# Mutating a minibinder against a bacterial EVE domain

The starting design was a 93-residue minibinder that faced its target, a bacterial EVE domain-containing protein, with two helices and the loop between them.

Target sequence: MSAPVTNRVWILTGSLENFRVNVERGFDTIGFKEGRRRQAAEFAPGDEVVFYVTGVQAFGAIARVRSHMFEDRAPIWPPGRKDEAYPWRVEAEPVVVLDEDEFVPAEELAAELEHVLKWPPEHWHLAFQGQLRTVGEADAALLRERIDAAAVAA

Starting design: QKKKKVKKELEELLDKARILKYVSETPPKVDSEDIQNVLIELKDELEDILEEYGIEEDEEIDALDLHELEKLLEELFQKVKDDDDGDDDHHHD

Co-folded model of the target and the binder:
């Protein structure tokens, strides 16, 4: 008998352009770069993904994972210079999706997120670089609370 | 102009690697999983730079640890800096 699986909360960093594609598709799929296969394989149904948008440096959405990883190379997100297919994918559904003017600036949360507080304050944004990682329960609750509040205030 | 762009990009990546190294050596605030997560992204950025500018590299970048990545970045930056500036009789020893 395997250990009980609890739902994890992940932070996924992506571009504003990719975020807009996700909005257009209703967050029905989350895609990962070619080299992220091992991390993508850790996803399980019921996990949640908080989307951090680079450049804007803000959180824009929460989605819920609905499948294990599968491979699909049909074009969804712009391939960019590396001709990236985002081949490792999971099915998903939106939980909360903010309009771009409602995004929650990560800087406002930097002093409260345990994940960020590990980093020197002057380099807090490194906490979100290369970020497909889980966060602890306190951070997950804080992110959910603040994103929910931003959605209601709109 | 291509040489200036690659020099700037390598310098920025080297700076990131040095910051990550400093963080990894500072008494234990950031655990190894967090360091590894950023290291993976820095390696990915290096591969993007090498591909974009046609720079050949024999080392398997995915296998490098942070110290090895920093050293490779220092070497690559110096090569590009020397090519761009043309070592004008002033050698930085």
């Amino acid at each position: 008998m395997s250990a009980p699986v609890t739902n994890r909360v992940w932070i996924l960093t992506g571009s504003l352009e990719n975020f807009r594609v996700n909005v257009e598709r209703g967050f029905d799929t989350i895609g990962f770069k070619e080299g992220r296969r091992r991390q993508a394989a850790e996803f399980a149904p019921g996990d949640e993904v908080v989307f951090y948008v680079t450049g804007v440096q803000a959180f824009g959405a929460i989605a819920r994972v609905r499948s294990h990883m599968f491979e699909d190379r049909a074009p969804i997100w712009p391939p960019g210079r590396k001709d990236e297919a985002y081949p490792w994918r999971v099915e998903a559904e939106p939980v909360v999706v903010l309009d771009e003017d409602e995004f929650v600036p990560a800087e406002e949360l930097a002093a409260e997120l345990e994940h960020v507080l590990k980093w020197p304050p002057e380099h807090w944004h490194l906490a979100f670089q290369g970020q497909l990682r889980t966060v602890g329960e306190a951070d997950a609750a804080l992110l959910r609370e603040r994103i929910d509040a931003a959605a209601v205030a709109a | 102009q291509k040489k200036k762009k690659v020099k700037k990009e390598l310098e920025e990546l080297l700076d990131k690697a040095r910051i990550l190294k400093y963080v990894s050596e500072t008494p234990p605030k950031v655990d190894s999983e967090d360091i590894q997560n950023v290291l993976i992204e820095l390696k990915d950025e290096l591969e993007d730079i090498l591909e974009e500018y046609g720079i050949e590299e024999d080392e398997e970048i995915d296998a490098l640890d942070l110290h090895e990545l920093e050293k490779l970045l220092e070497e690559l930056f110096q090569k590009v800096k020397d090519d761009d500036d043309g070592d004008d009789d002033h050698h930085h020893d």

Helix 1 rested on the target's Trp119, Pro120, His123 and Leu126, and the loop lay against Lys118 and Trp119. Helix 2 ran from the target's Lys118 and Arg133 past Gln129 and Arg36 to Lys82. All structures and outcomes here were computed, and none was measured. Each mutant was built on and compared with the best design so far, called the reference.

## Helix 1 and the surface around Trp119

The first mutant combined L20K and K29P. Binder Leu20 had packed on target Trp119, while Lys29 only grazed Leu117 and Lys118. The predicted effect on binding was strongly detrimental. No reliable complex could be modelled. A charge beside the indole or a stiffened loop could each have been responsible.

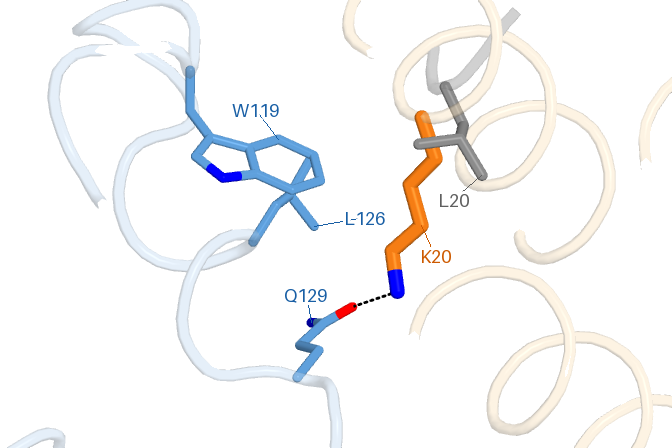
L20K near target Trp119, Leu126 and Gln129, with the old side chain gray, the new one orange and target residues blue. The close-ups each come from a single predicted structure, whose polar contacts are dashed; the description keeps to bonds found in a majority of the models.

V23I and E41G changed a valine lying on target Trp119 and Pro120 and a glutamate lying on Gln129. The mutant was predicted to be a far better binder and became the reference. Ile23 kept the valine's partners, Gly41 hydrogen-bonded to Gln129 through its backbone, and binder Lys16 and Leu42 also reached Gln129. Glycine may have let helix 2 approach more closely, and isoleucine may have filled its site better, but neither was tested alone.

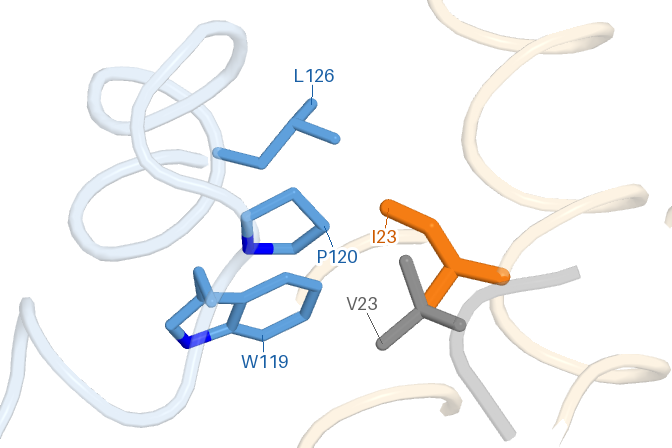
V23I with target Trp119, Pro120 and Leu126.

P27Y replaced a loop proline that had no lasting contact with the target. This mutant was modelled to bind more tightly and was carried forward. Tyr27 packed on target Pro120, probably extending the nonpolar interface, as aromatic rings sit well against proline.

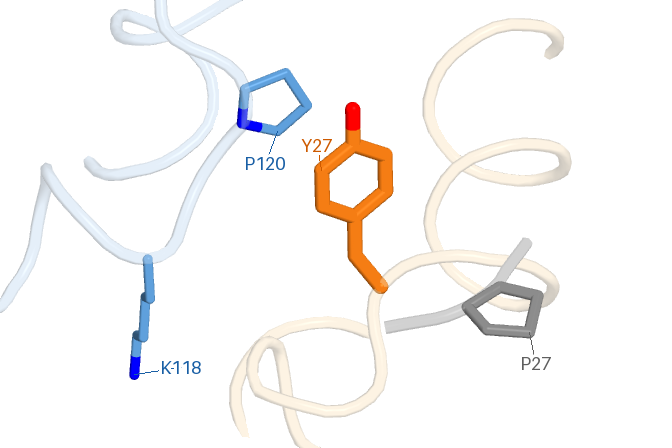
P27Y with target Lys118 and Pro120.

## The connecting loop and helix 2

Y27I, D34E and E45S came together. Tyr27 had covered target Pro120, Asp34 had touched Trp119 and formed salt bridges with Lys118 and Arg133, and Glu45 had hydrogen-bonded to Gln129. Per the model, the set probably lowered affinity sharply. The mutant found no convincing placement. A longer acid may have fitted poorly between the basic residues, although the other mutations could not be excluded.

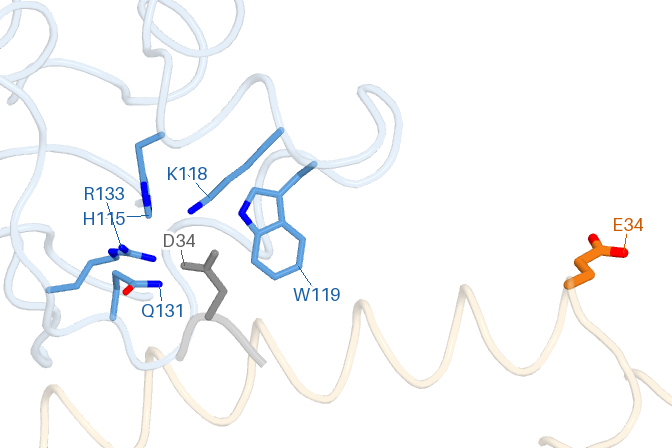
D34E, laid onto the earlier design's pose, with target Lys118, Trp119 and Arg133.

L42A and E45D shortened residues that respectively packed on and hydrogen-bonded to target Gln129. Relative to the reference, predicted binding was about the same. Ala42 scarcely reached Gln129, but Asp45 kept the hydrogen bond, suggesting that the leucine's bulk mattered little.

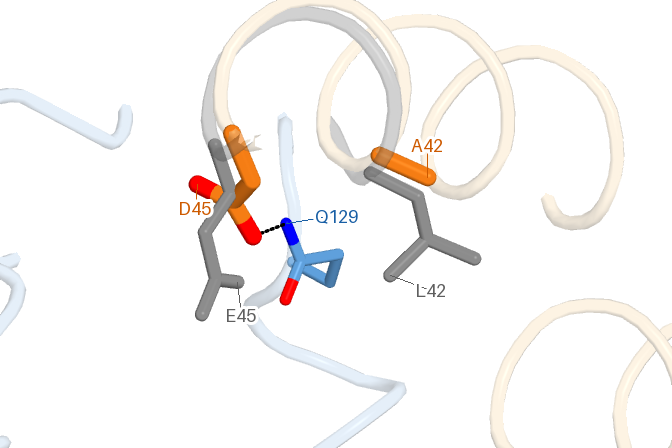
L42A and E45D with target Gln129.

V38F enlarged a residue lying against target Trp119, Leu126 and Gln129. Its computed effect was neutral. Phe38 kept those partners, while binder Lys29 gained packing on Lys118 and Asn37 on Leu132. The site apparently accepted a ring without rewarding it.

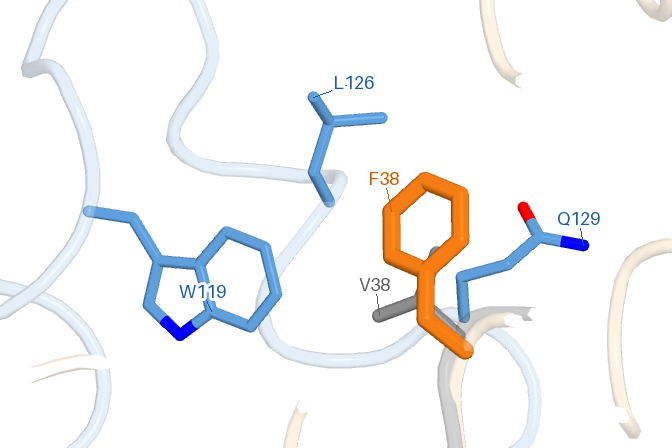
V38F with target Trp119, Leu126 and Gln129.

V30I lengthened the loop residue resting on target Lys118 and Trp119. The prediction put this mutant on par with the reference. Ile30 packed on the same residues, and binder Lys29 again reached Lys118. Valine seemingly supplied enough nonpolar surface already.

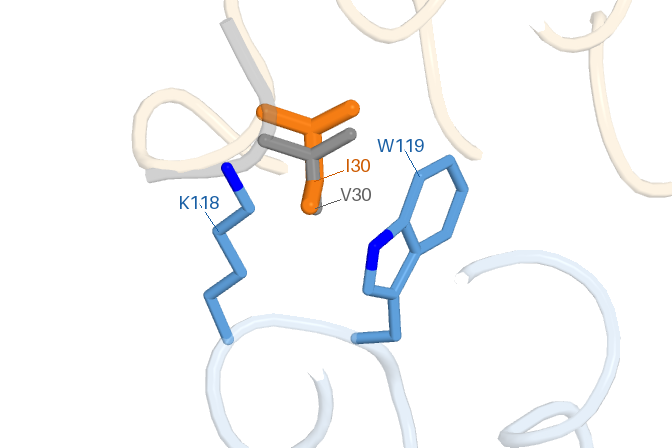
V30I with target Lys118 and Trp119.

## The flanks at Lys118 and Arg81

Y27R, E33L and E51Y altered the tyrosine on target Pro120, a glutamate paired with Arg133, and a glutamate that packed on Gly80 and Arg81 and hydrogen-bonded to the latter's backbone. The mutant was expected to bind much like the reference. Arg27 stayed on Pro120 and bonded to the Lys118 backbone, while Leu33 and Tyr51 kept only packing, on Arg133 and Arg81. The lost polar contacts were perhaps dispensable, or offset by the new one.

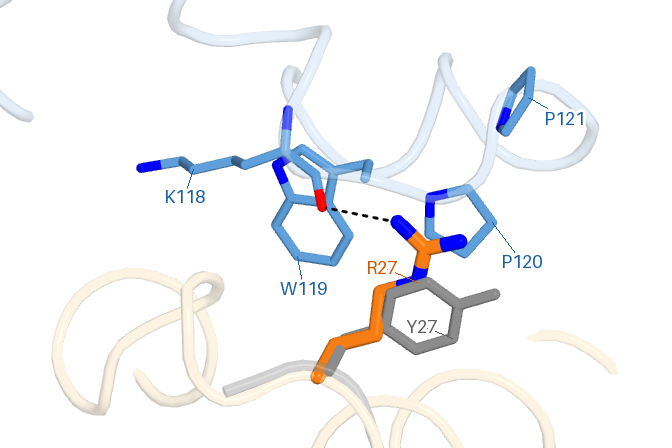
Y27R with target Lys118, Trp119, Pro120 and Pro121.

Y27L and E51M revisited the contacts with target Pro120, Gly80 and Arg81, while D62A removed an acid paired with Lys82. Modelled affinity was essentially unaltered. Leu27 still packed on Pro120 and Met51 on Gly80 and Arg81, but Ala62 lost contact. Covering Pro120 evidently did not require an aromatic ring.

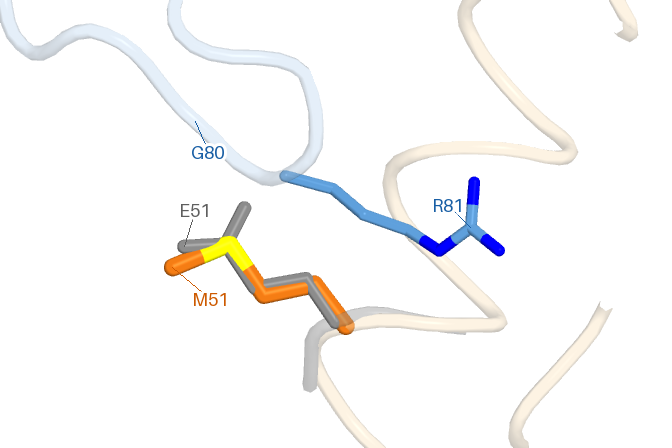
E51M with target Gly80 and Arg81.

K16H, V30L and D34S changed the lysine bonded to target Gln129, the valine on Lys118 and Trp119, and the aspartate bridging Lys118 and Arg133. Predicted binding was far worse than the reference's. His16 switched to target His125, Leu30 kept its partners, and binder Asp31 gained a salt bridge with Lys118. Ser34 offered Lys118 and Arg133 only hydrogen bonds and left Trp119. Losing its charge was a plausible cause, though not an isolated one.

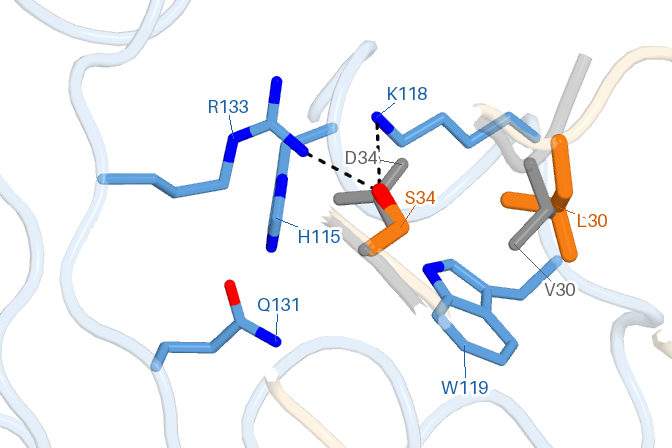
D34S and V30L with target Lys118, Trp119 and Arg133.

E47D and L50K involved a glutamate that paired with target Arg81 and packed on Lys82, and a leucine lying on Arg81. The predicted effect was neutral. Asp47 retained only the Lys82 contact, and Lys50 made no stable contact, implying that this flank contributed little.

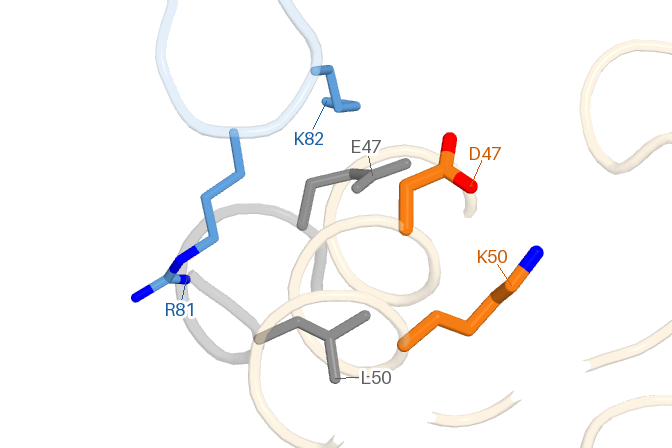
E47D and L50K with target Arg81 and Lys82.

## Helix 2 across Gln129

Q36E, V38A and I40M were introduced together. Gln36 had no persistent partner, Val38 lay on target Trp119, Leu126 and Gln129, and Ile40 on Arg36. The mutant was predicted to be a better binder and became the reference. Glu36 remained unengaged, Ala38 packed on Gln129 and made a backbone-to-backbone hydrogen bond with it, and Met40 covered Gly35 as well as Arg36. Binder Ile19 also packed on Leu126. Closer backbone approach or methionine's longer reach may have helped, but the credit could not be divided.

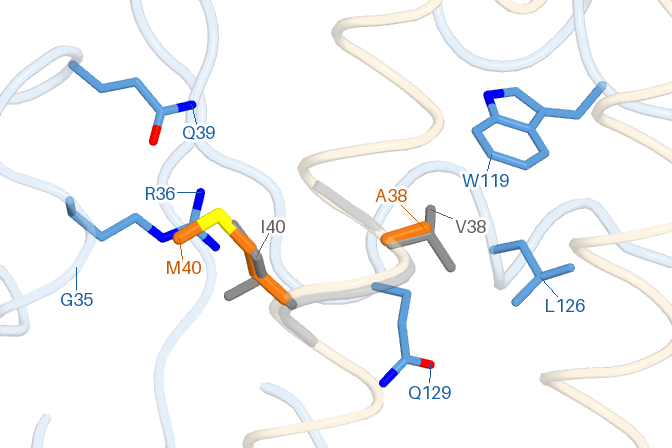
V38A and I40M with target Gly35, Arg36, Trp119, Leu126 and Gln129.

E33Y, A38K and E57D replaced the glutamate paired with target Arg133, the alanine on Gln129, and a loop residue whose backbone bonded to Arg81. The mutant was modelled to bind far more loosely. Tyr33 packed on target Gln39 and Arg133, and Asp57 lost contact. Lys38 packed on Trp119 and Gln129 and hydrogen-bonded to Gln131 and the Leu126 and Gln129 backbones, yet binder Lys16 and Ile19 left Leu126, and Lys16 also left Gln129. Since phenylalanine had been tolerated at position 38, buried charge was a likelier problem than size.

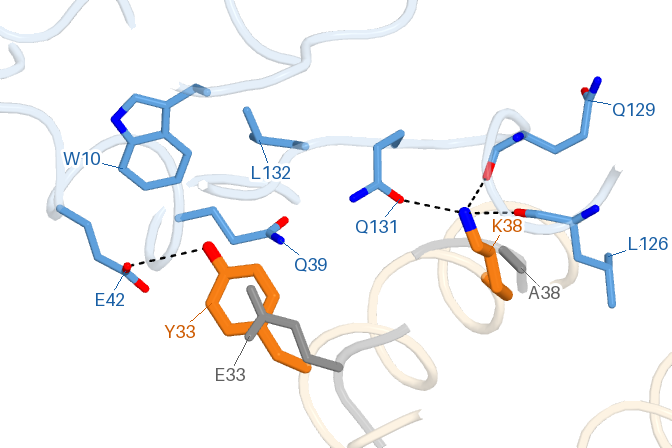
A38K and E33Y with target Gln39, Leu126, Gln129 and Gln131.

L42F enlarged a leucine packed on target Gln129. Per the model, it probably left affinity unchanged. Phe42 also reached Leu126, but binder Lys16 and Ile19 lost that residue, so the ring may simply have traded contacts with helix 1.

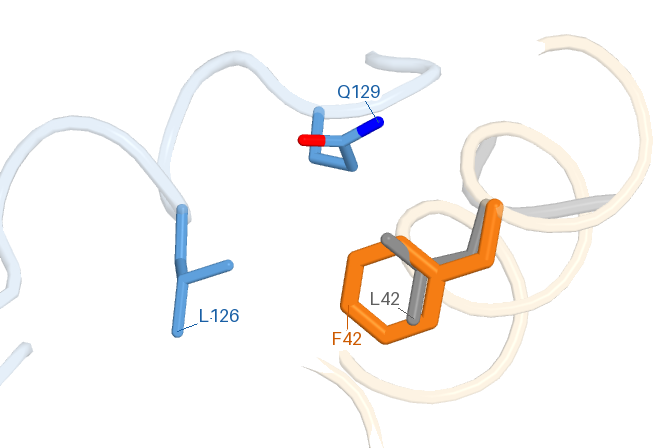
L42F with target Leu126 and Gln129.

## Charged positions along the loop and helix 2

V30E and E33D changed the valine on target Lys118 and Trp119 and the glutamate paired with Arg133. Relative to the reference, the mutant was predicted to bind far worse. Neither new residue held a contact, and binder Lys16, Tyr27 and Asp31 lost Gln129, Pro120 and Arg133, respectively. Because an earlier mutant had tolerated losing the salt bridge at position 33, a carboxylate at the nonpolar position 30 was the stronger suspect.

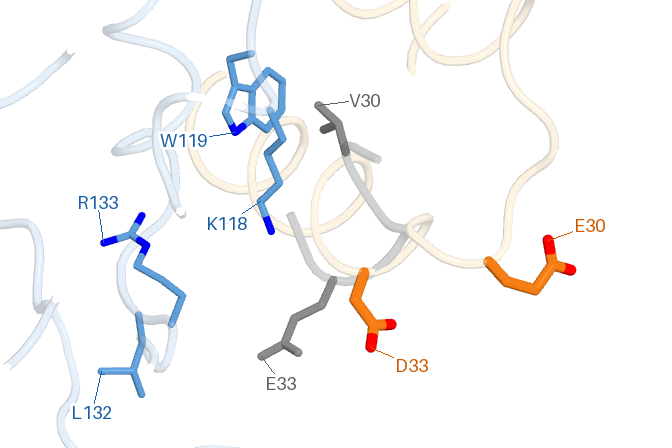
E33D and V30E with target Lys118, Trp119, Leu132 and Arg133.

E52K reversed the charge of a helix 2 residue with no regular target partner. Its computed effect on binding was neutral. Lys52 likewise stayed clear of the target, which probably explained the indifference.

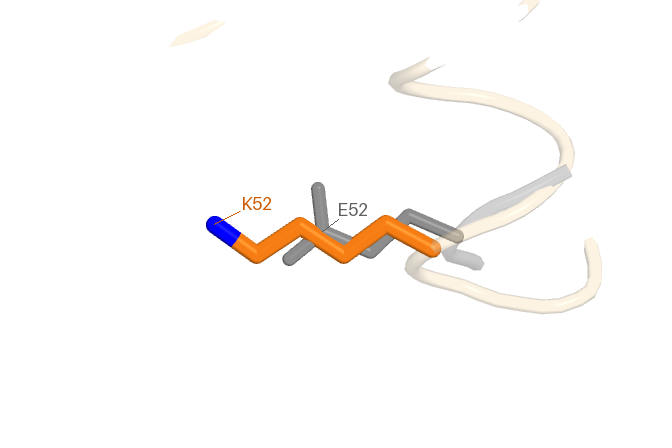
E52K, with no target residue near enough to be drawn.

D31S and E36Y replaced a loop aspartate paired with target Arg133 and an unengaged glutamate. The prediction was for a poorer binder than the reference. Neither new residue engaged the target, binder Glu33 lost Arg133, and Asp34 slipped off Trp119. Asp31 may have steadied this acidic cluster, although E36Y could have contributed.

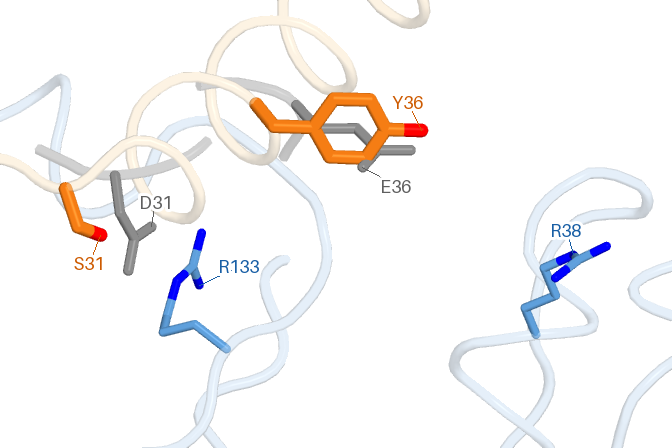
D31S and E36Y with target Arg38 and Arg133.

## The interface as a whole

The best design carried V23I, P27Y, Q36E, V38A, I40M and E41G. It had a confidently modelled interface and was predicted to bind far better than the starting design.

Final design: QKKKKVKKELEELLDKARILKYISETYPKVDSEDIENALMGLKDELEDILEEYGIEEDEEIDALDLHELEKLLEELFQKVKDDDDGDDDHHHD

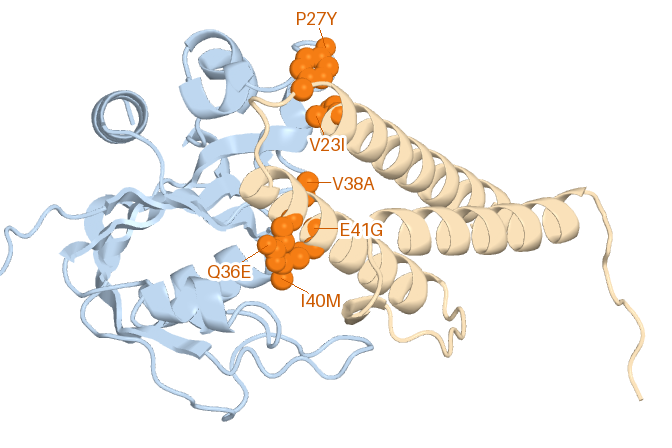
The final complex, with the target pale blue, the binder pale orange and side chains differing from the start as orange spheres.

The predictions favored nonpolar cover for target Trp119 and Pro120, supplied by binder Leu20, Ile23 and valine or isoleucine at position 30. Position 27 benefited from a side chain reaching Pro120, with tyrosine, leucine and arginine all serving. Target Lys118 and Arg133 appeared to want nearby acids, particularly binder Asp34 and Asp31. At target Gln129, the favored arrangement was small residues at binder positions 38 and 41, allowing backbone hydrogen bonds, supported by Lys16 and Glu45, with Met40 on target Gly35 and Arg36. Binder positions 42 and 52 and the flank facing target Arg81 were permissive.

The changes to avoid were charges at binder positions 20, 30 and 38 and replacement of Asp31 or Asp34, although each of these warnings came from mutants carrying more than one mutation.